# Substitutions in a minibinder against the flagellar assembly factor FliW

This site on the bacterial flagellar assembly factor FliW poses a mixed chemical problem: a binder must cover aliphatic and aromatic side chains on strands and loops while accommodating both acidic and basic residues around them. All structures and binding outcomes here come from computational prediction rather than measurement.

Target sequence: MNIITTRFGLIQASEMDLYQVPEGLLGFRSYTQYLHLPDPEVSGLSWLQSATAPDLAFAMVAPPLAISDYRIEIRAGDRAALELEDERAALIFVILNRGMGGGLTVNLQGPLVFNPVRRLGRQLVLTSSRYPVRYPLEAPAAASAPALVPAHSPLRATA

Starting 65-residue minibinder: MKSLIDQIEHRFEIITDFELGTPLIKAYRAKEKDGLDKLYEELMKKAKSKFMKKSLKKLYEYFKE

The two are predicted to dock like this:
Amino acid sequence: MNIITTRFGLIQASEMDLYQVPEGLLGFRSYTQYLHLPDPEVSGLSWLQSATAPDLAFAMVAPPLAISDYRIEIRAGDRAALELEDERAALIFVILNRGMGGGLTVNLQGPLVFNPVRRLGRQLVLTSSRYPVRYPLEAPAAASAPALVPAHSPLRATA
Amino acid sequence: MKSLIDQIEHRFEIITDFELGTPLIKAYRAKEKDGLDKLYEELMKKAKSKFMKKSLKKLYEYFKE
Repeated sequence: MNIITTRFGLIQASEMDLYQVPEGLLGFRSYTQYLHLPDPEVSGLSWLQSATAPDLAFAMVAPPLAISDYRIEIRAGDRAALELEDERAALIFVILNRGMGGGLTVNLQGPLVFNPVRRLGRQLVLTSSRYPVRYPLEAPAAASAPALVPAHSPLRATA
Repeated sequence: MKSLIDQIEHRFEIITDFELGTPLIKAYRAKEKDGLDKLYEELMKKAKSKFMKKSLKKLYEYFKE
């Protein structure tokens, strides 16, 4: 199938390449089909591209790129929804966005978890954790500047 | 020698902050085929990276089939 995207051009994919995210992402619940596009230049950076909305994509990173010792519990309900037999087989990413100061932040409270065997994905909400929604990608001593770009905005162009 | 964080920032900027494919897709969906060539050339002049130029070329070639 040919998937038209505003950022990646034309992507040729098979149905086996798609991830199903049956409950969608926060703020994007109706978008349930995605491609996982590992960045070809930066290991651990990935893009989650909607297979149906050309302008909808999320930048995401493997947690060690943002924070050491990131630990999450995949609860039984989430494990069942992901059809995970072994929690260690899950792929975990955190969504990357531009923060209010212009620097990059990651959402540690809302990780994306994937079962690569079943091609299922789910966004967790770690409500009882102390993890922030906007954690700076750089150390806290890094300078930040004011920005007018909204945090947590999806990566889209105007239609 | 860029740090890993600098590399991530660069990729994020060229892919997410400067999206040039939208005008080409809108022109294609509106069936404005006669204008695609001129629009494509204008967008290619604005593209600041080889990645964006490659992405635009893939869309343009598909739309011209």

In helix 1 of the binder, F12 lies against target A59, L96, N97, R98 and L104, and I15 meets target R7, F8 and W47. Binder E9 pairs with target R98, and binder R11 with target D39 and E41. Helices 2 and 4 cover the target's N-terminal segment. Each design is built on and compared with the reference, the best design so far, which is initially the starting sequence.

## E13→I + L20→A + G21→A

E13→I + L20→A + G21→A is predicted to destabilize the complex. Binder position 13 grazes target R98 before and after, and loop position 20 has no stable partner in either form. The methyl added at position 21 improves packing against target T6, so the contacts do not explain the loss.

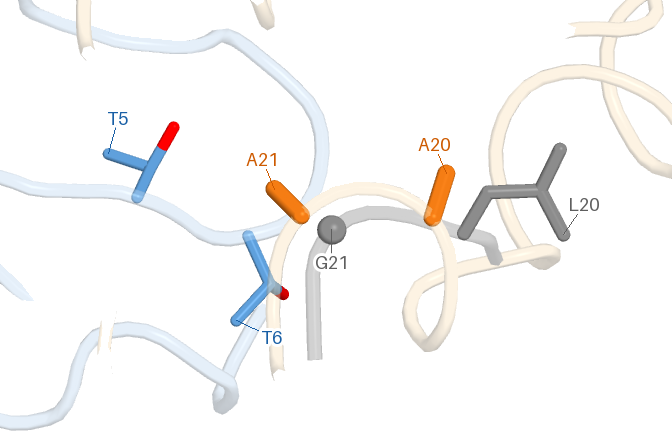
Binder G21→A and L20→A are shown with target T5 and T6, with old side chains gray, new ones orange and target residues blue. Each close-up shows one of several predicted models, with close polar atoms joined by dashes; the text follows the consensus of the predictions, so the two can differ.

## I8→V + L59→F

A large destabilization is predicted for I8→V + L59→F. In the reference, binder I8 in helix 1 rests on target L137, and binder L59 in helix 4 on target G9. The new design cannot be placed reliably. Valine may leave a gap or phenylalanine may crowd the target loop, but their effects are not separated.

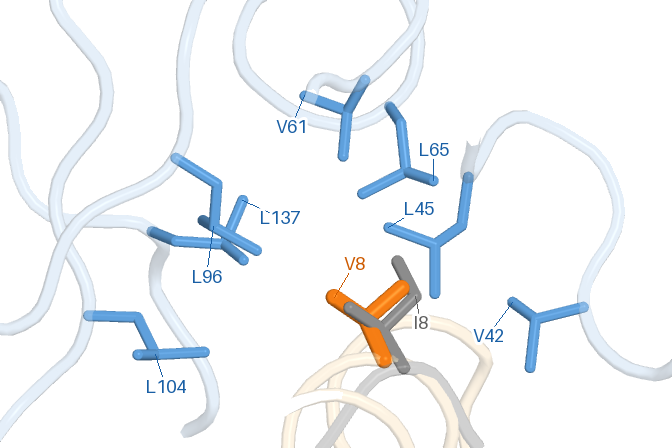
Binder I8→V is shown with target residues including L65, L104 and L137.

## I8→L + S55→M + L59→M

I8→L + S55→M + L59→M is predicted to destabilize the complex severely, leaving its geometry uncertain. Methionine lacks the hydroxyl of binder S55, which hydrogen-bonds to the target R7 backbone and touches target F8. The other substitutions stay hydrophobic but reshape the side chains that meet target L137 and G9, so poor steric fit may contribute.

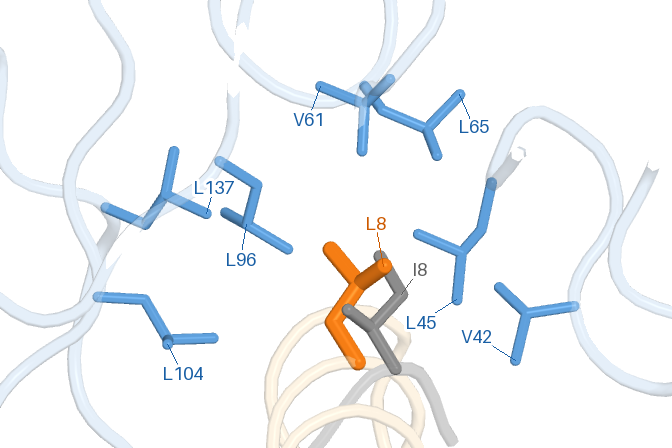
Binder I8→L appears with target residues including V42, L45 and L137.

## I15→M + I25→L + F63→Y

With I15→M + I25→L + F63→Y, the complex is predicted to be strongly destabilized. In the reference, binder I15 sits against target R7, F8 and W47, while binder I25 and F63 share target I4. No dependable arrangement emerges for this design. Losing β-branching or adding a hydroxyl could disturb that largely nonpolar packing.

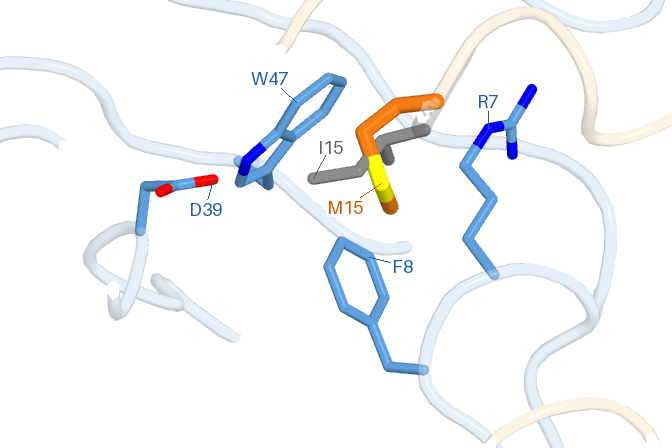
Binder I15→M is drawn with target R7, F8, D39 and W47.

## E19→Q + S55→G + K58→V

The prediction for E19→Q + S55→G + K58→V is a major destabilization, with no trustworthy binding geometry. Neutral glutamine cannot keep the salt bridge from binder E19 to target R7. Glycine removes the side chain that meets target R7 and F8 and may loosen helix 4. Binder K58 has only marginal contact with target L10 to lose.

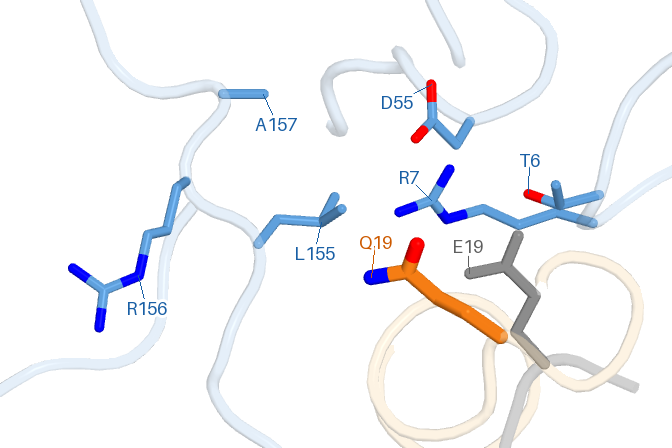
Binder E19→Q is shown with target residues including R7 and A157.

## E9→F + E19→A + L59→F

E9→F + E19→A + L59→F is predicted to destabilize the complex greatly, and the binder's placement is unresolved. The design removes the carboxylates that pair with target R98 and R7, and puts a ring where leucine meets target G9. Lost charge pairing and crowding are both plausible causes.

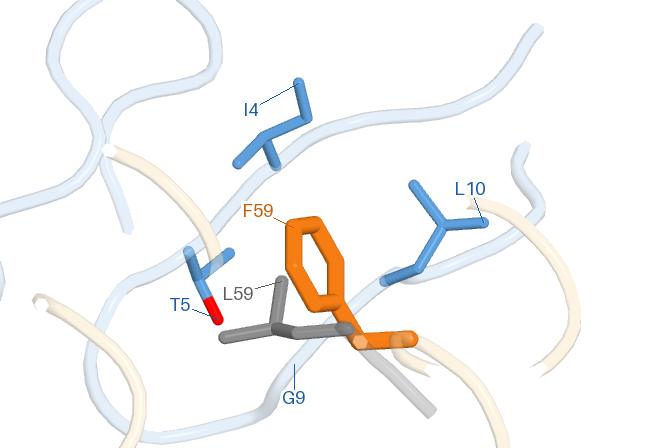
Binder L59→F appears with target I4, T5, G9 and L10.

## K26→E + F51→M

Destabilization is predicted for K26→E + F51→M. Binder F51 in helix 4 lies against target R7 and F8, whereas methionine finds no lasting partner. Binder position 26 loses a faint contact with target A159. Binder Q7 gains packing against target V42, which apparently does not compensate.

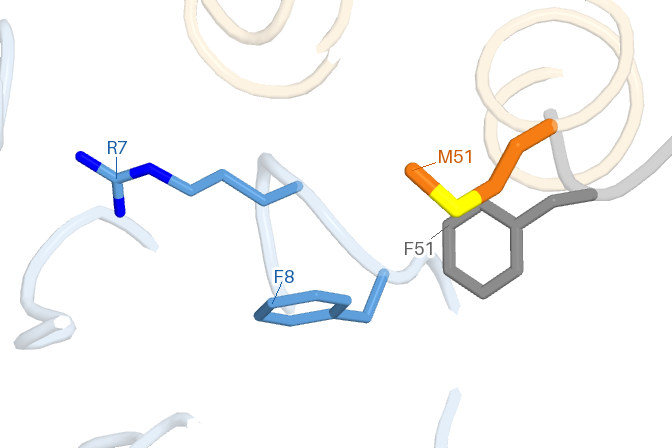
Binder F51→M is drawn with target R7 and F8.

## F12→D + I15→A + Y62→H

F12→D + I15→A + Y62→H is predicted to destabilize the complex sharply, and no credible bound arrangement remains. Aspartate brings charge to a position that covers target A59, L96 and L104, where shedding water would probably be costly. Alanine offers less surface to target F8 and W47, and histidine replaces the larger ring against target N2, I4 and L10.

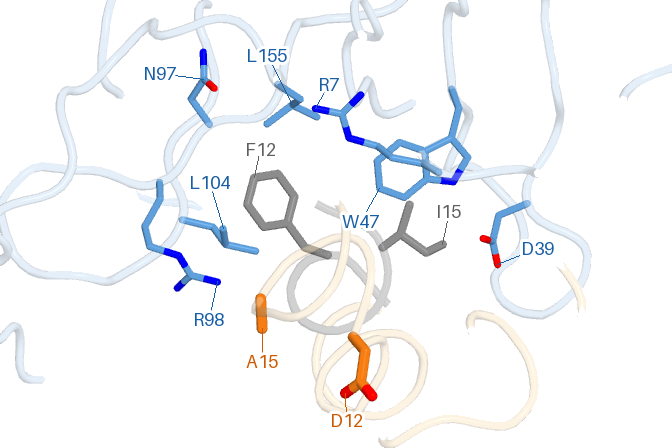
Binder F12→D and I15→A are overlaid on the reference pose, with target residues including W47, R98 and L104.

## R11→N + E13→D + R29→L

R11→N + E13→D + R29→L destabilizes the predicted complex. Binder N11 hydrogen-bonds to target D39 but forfeits arginine's salt bridges to target D39 and E41. Binder D13 gains a salt bridge to target R98, while binder F12 loses contact with that residue. Binder I8 moves from target L137 to V42 and L45, and binder position 29 no longer brushes target P54. The lost pairing with the acidic loop may outweigh the gains.

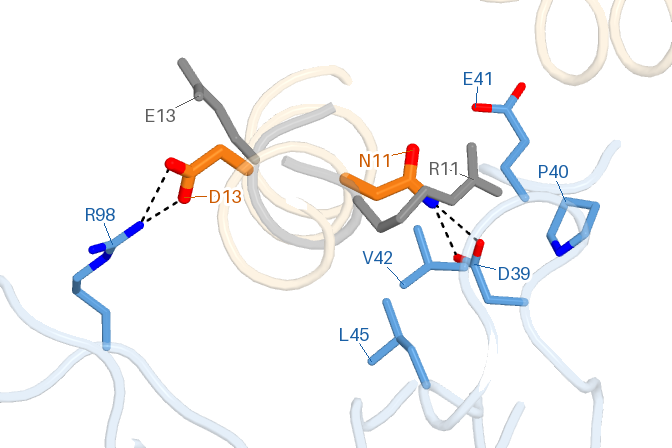
Binder R11→N and E13→D are shown with target residues including D39, E41 and R98.

## R29→K + F51→M

The pair R29→K + F51→M is predicted to destabilize the complex. Binder M51 meets target P40 instead of R7 and F8, position 29 loses its light touch on target P54, and binder R11 loses packing against target D39. Both designs with M51 fare worse, suggesting that the ring matters, although neither isolates it.

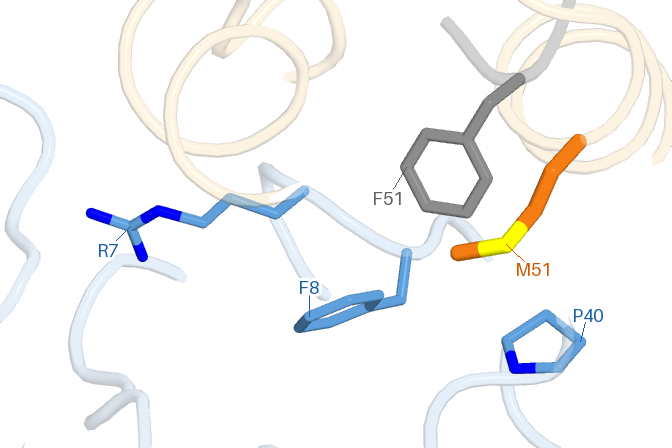
Binder F51→M appears with target R7, F8 and P40.

## Q7→R + F18→P + E41→K

Q7→R + F18→P + E41→K is predicted to stabilize the complex, and all three substitutions enter the reference. Binder Q7 only skims target E41 and V42, whereas arginine hydrogen-bonds to the target E41 backbone. Binder R11 loses contact with target V42. Binder positions 18 and 41 have no persistent target partner before or after, but a stiffer loop or a more positive overall charge could help indirectly.

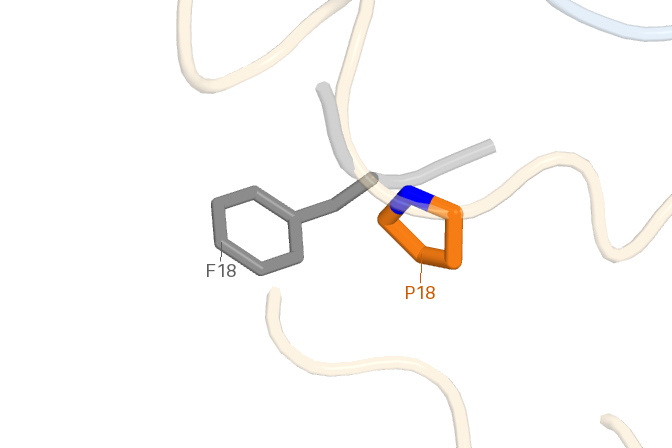
Binder F18→P is shown with no target residue close enough to draw.

## I25→S + S55→N + F63→Y

For I25→S + S55→N + F63→Y, the predicted destabilization is large and the binding mode is indeterminate. Binder positions 25 and 63 become more polar where they cover target I4, probably a poor match for that aliphatic side chain. Asparagine may also be too bulky beside target F8.

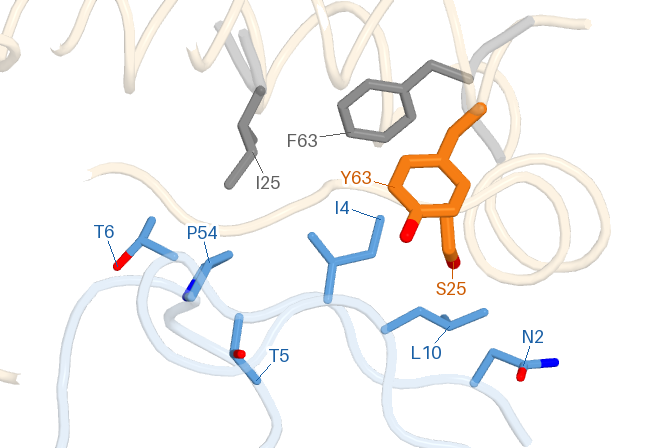
Binder F63→Y and I25→S are drawn with target residues including I4, T6 and L10.

## I15→Y + S55→A + K58→S

Stabilization is predicted for I15→Y + S55→A + K58→S, which becomes the reference. Binder Y15 keeps the packing against target R7, F8 and W47 and adds a hydrogen bond from its own backbone to target R7. Binder A55 still meets target F8, and serine's hydrogen bond appears dispensable here. Binder S58 bonds to the backbone of target L10, a residue that lysine only grazes.

Elsewhere, binder G21 gains a backbone hydrogen bond with target T6, binder F51 trades target R7 for E41, and binder T16 leaves target W47 and L155. The gain cannot be assigned to one substitution.

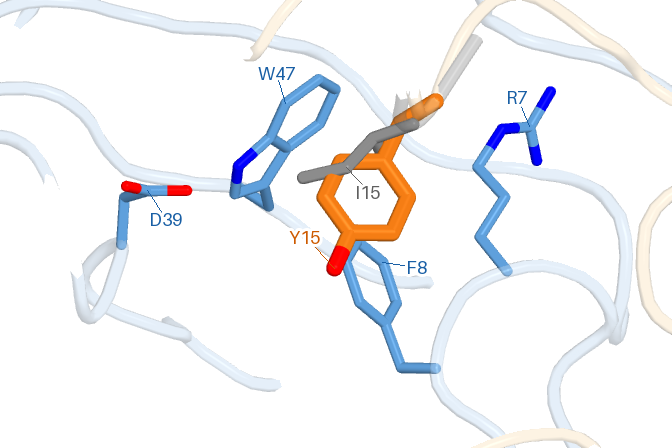
Binder I15→Y appears with target R7, F8, D39 and W47.

## R7→N + G21→P

R7→N + G21→P is predicted to stabilize the complex, and both substitutions are carried forward. Binder N7 gives up the hydrogen bond to target E41, and P21, which has no backbone NH, packs against target T6 instead of bonding to it. Binder P18, R29 and L59 gain contacts with target R7, P54 and I4, respectively, while binder I25, F51 and Y62 lose theirs with target T6, E41 and I4. Proline may help by preorganizing the start of helix 2, although its effect is not isolated.

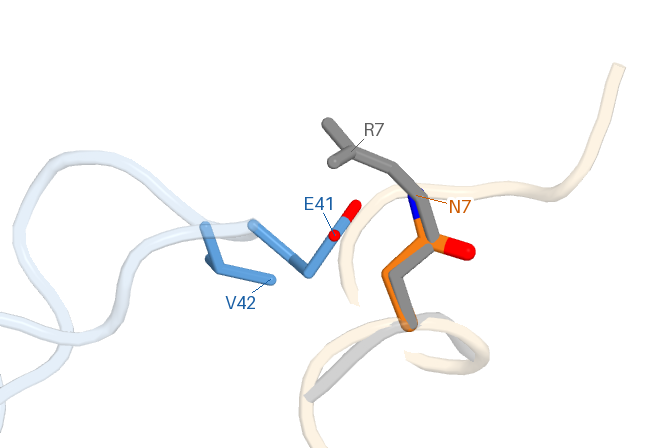
Binder R7→N is shown with target E41 and V42.

## I5→V + R11→I + T22→A

I5→V + R11→I + T22→A is predicted to destabilize the complex. Binder V5 retains target L137 and E138, and position 22 loses only a slight contact with target T6. Binder I11, however, gives up the salt bridge to target D39 and the packing against target E41 and L45. The bridge from binder E9 to target R98 also disappears, making weaker charge pairing a likely cause.

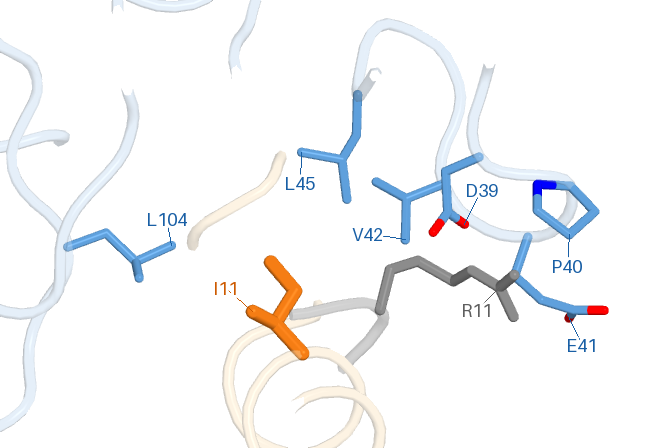
Binder R11→I is drawn with target residues including D39, E41 and V42.

## I5→V + R11→I + P23→V

The complex is predicted to be destabilized by I5→V + R11→I + P23→V. The binder shifts: I11 reaches target L45, L96 and L104, and V5 meets target E138, A139 and P140, while position 23 stays unengaged. Binder E9 loses target R98 and L104, and binder F12 loses target A59. The new nonpolar contacts seem a poor replacement for the salt bridges.

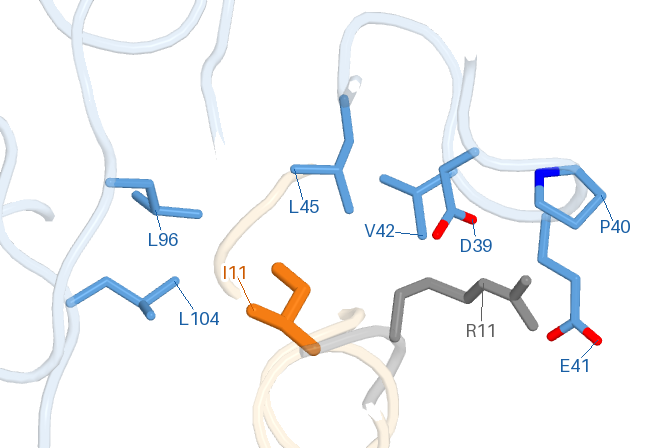
Binder R11→I appears with target residues including L45, L96 and L104.

## I5→V + R11→I + L59→N

I5→V + R11→I + L59→N is predicted to destabilize the complex severely. Binder V5 disengages, and I11 keeps only target L45. Binder N59 hydrogen-bonds to the backbone of target T5 and L10 and still touches target G9, but loses leucine's packing against target I4 and L10. The loss exceeds that of the other designs with I5→V + R11→I, suggesting that position 59 needs nonpolar surface.

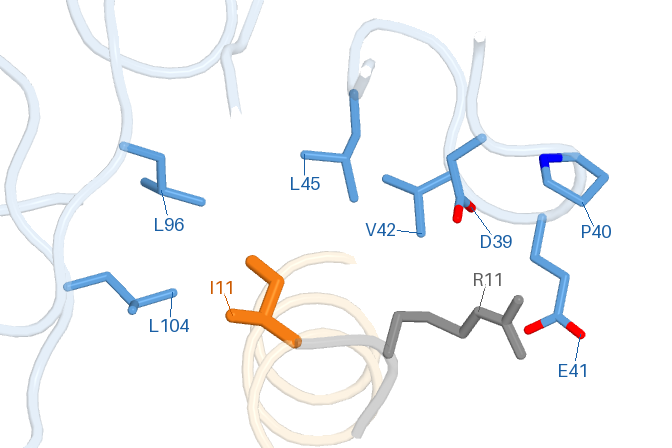
Binder R11→I is shown with target residues including D39, E41 and L45.

## The resulting design and the preferences of FliW

The best design overall carries Q7→N + I15→Y + F18→P + G21→P + E41→K + S55→A + K58→S. Together these are predicted to stabilize the complex greatly relative to the start, with a confidently modelled interface.

Final sequence: MKSLIDNIEHRFEIYTDPELPTPLIKAYRAKEKDGLDKLYKELMKKAKSKFMKKALKSLYEYFKE

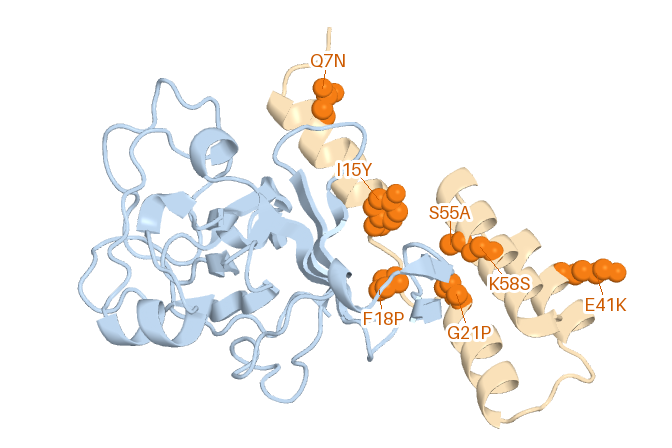
The whole final complex shows the target in pale blue, the binder in pale orange and side chains that differ from the start as orange spheres.

The predictions favor a helix 1 that combines nonpolar packing with matched charges. Aromatic binder F12 covers target A59, L96 and L104, binder Y15 covers target F8 and W47, and aliphatic binder I5 and I8 meet target L137. Basic binder R11 pairs with target D39, and acidic binder E9 and E13 with target R98.

Along the target's N-terminal segment, they favor hydrophobic binder I25, L59, Y62 and F63, a small residue such as alanine at 55, a serine at 58 that bonds to the target backbone, and prolines at 18 and 21.

They disfavor designs that remove the charge at binder position 11, introduce charge at 12, make the cover over target I4 more polar, place larger side chains at 55, or replace F51 or L59. Because every design changes several residues, these preferences are inferred from combinations.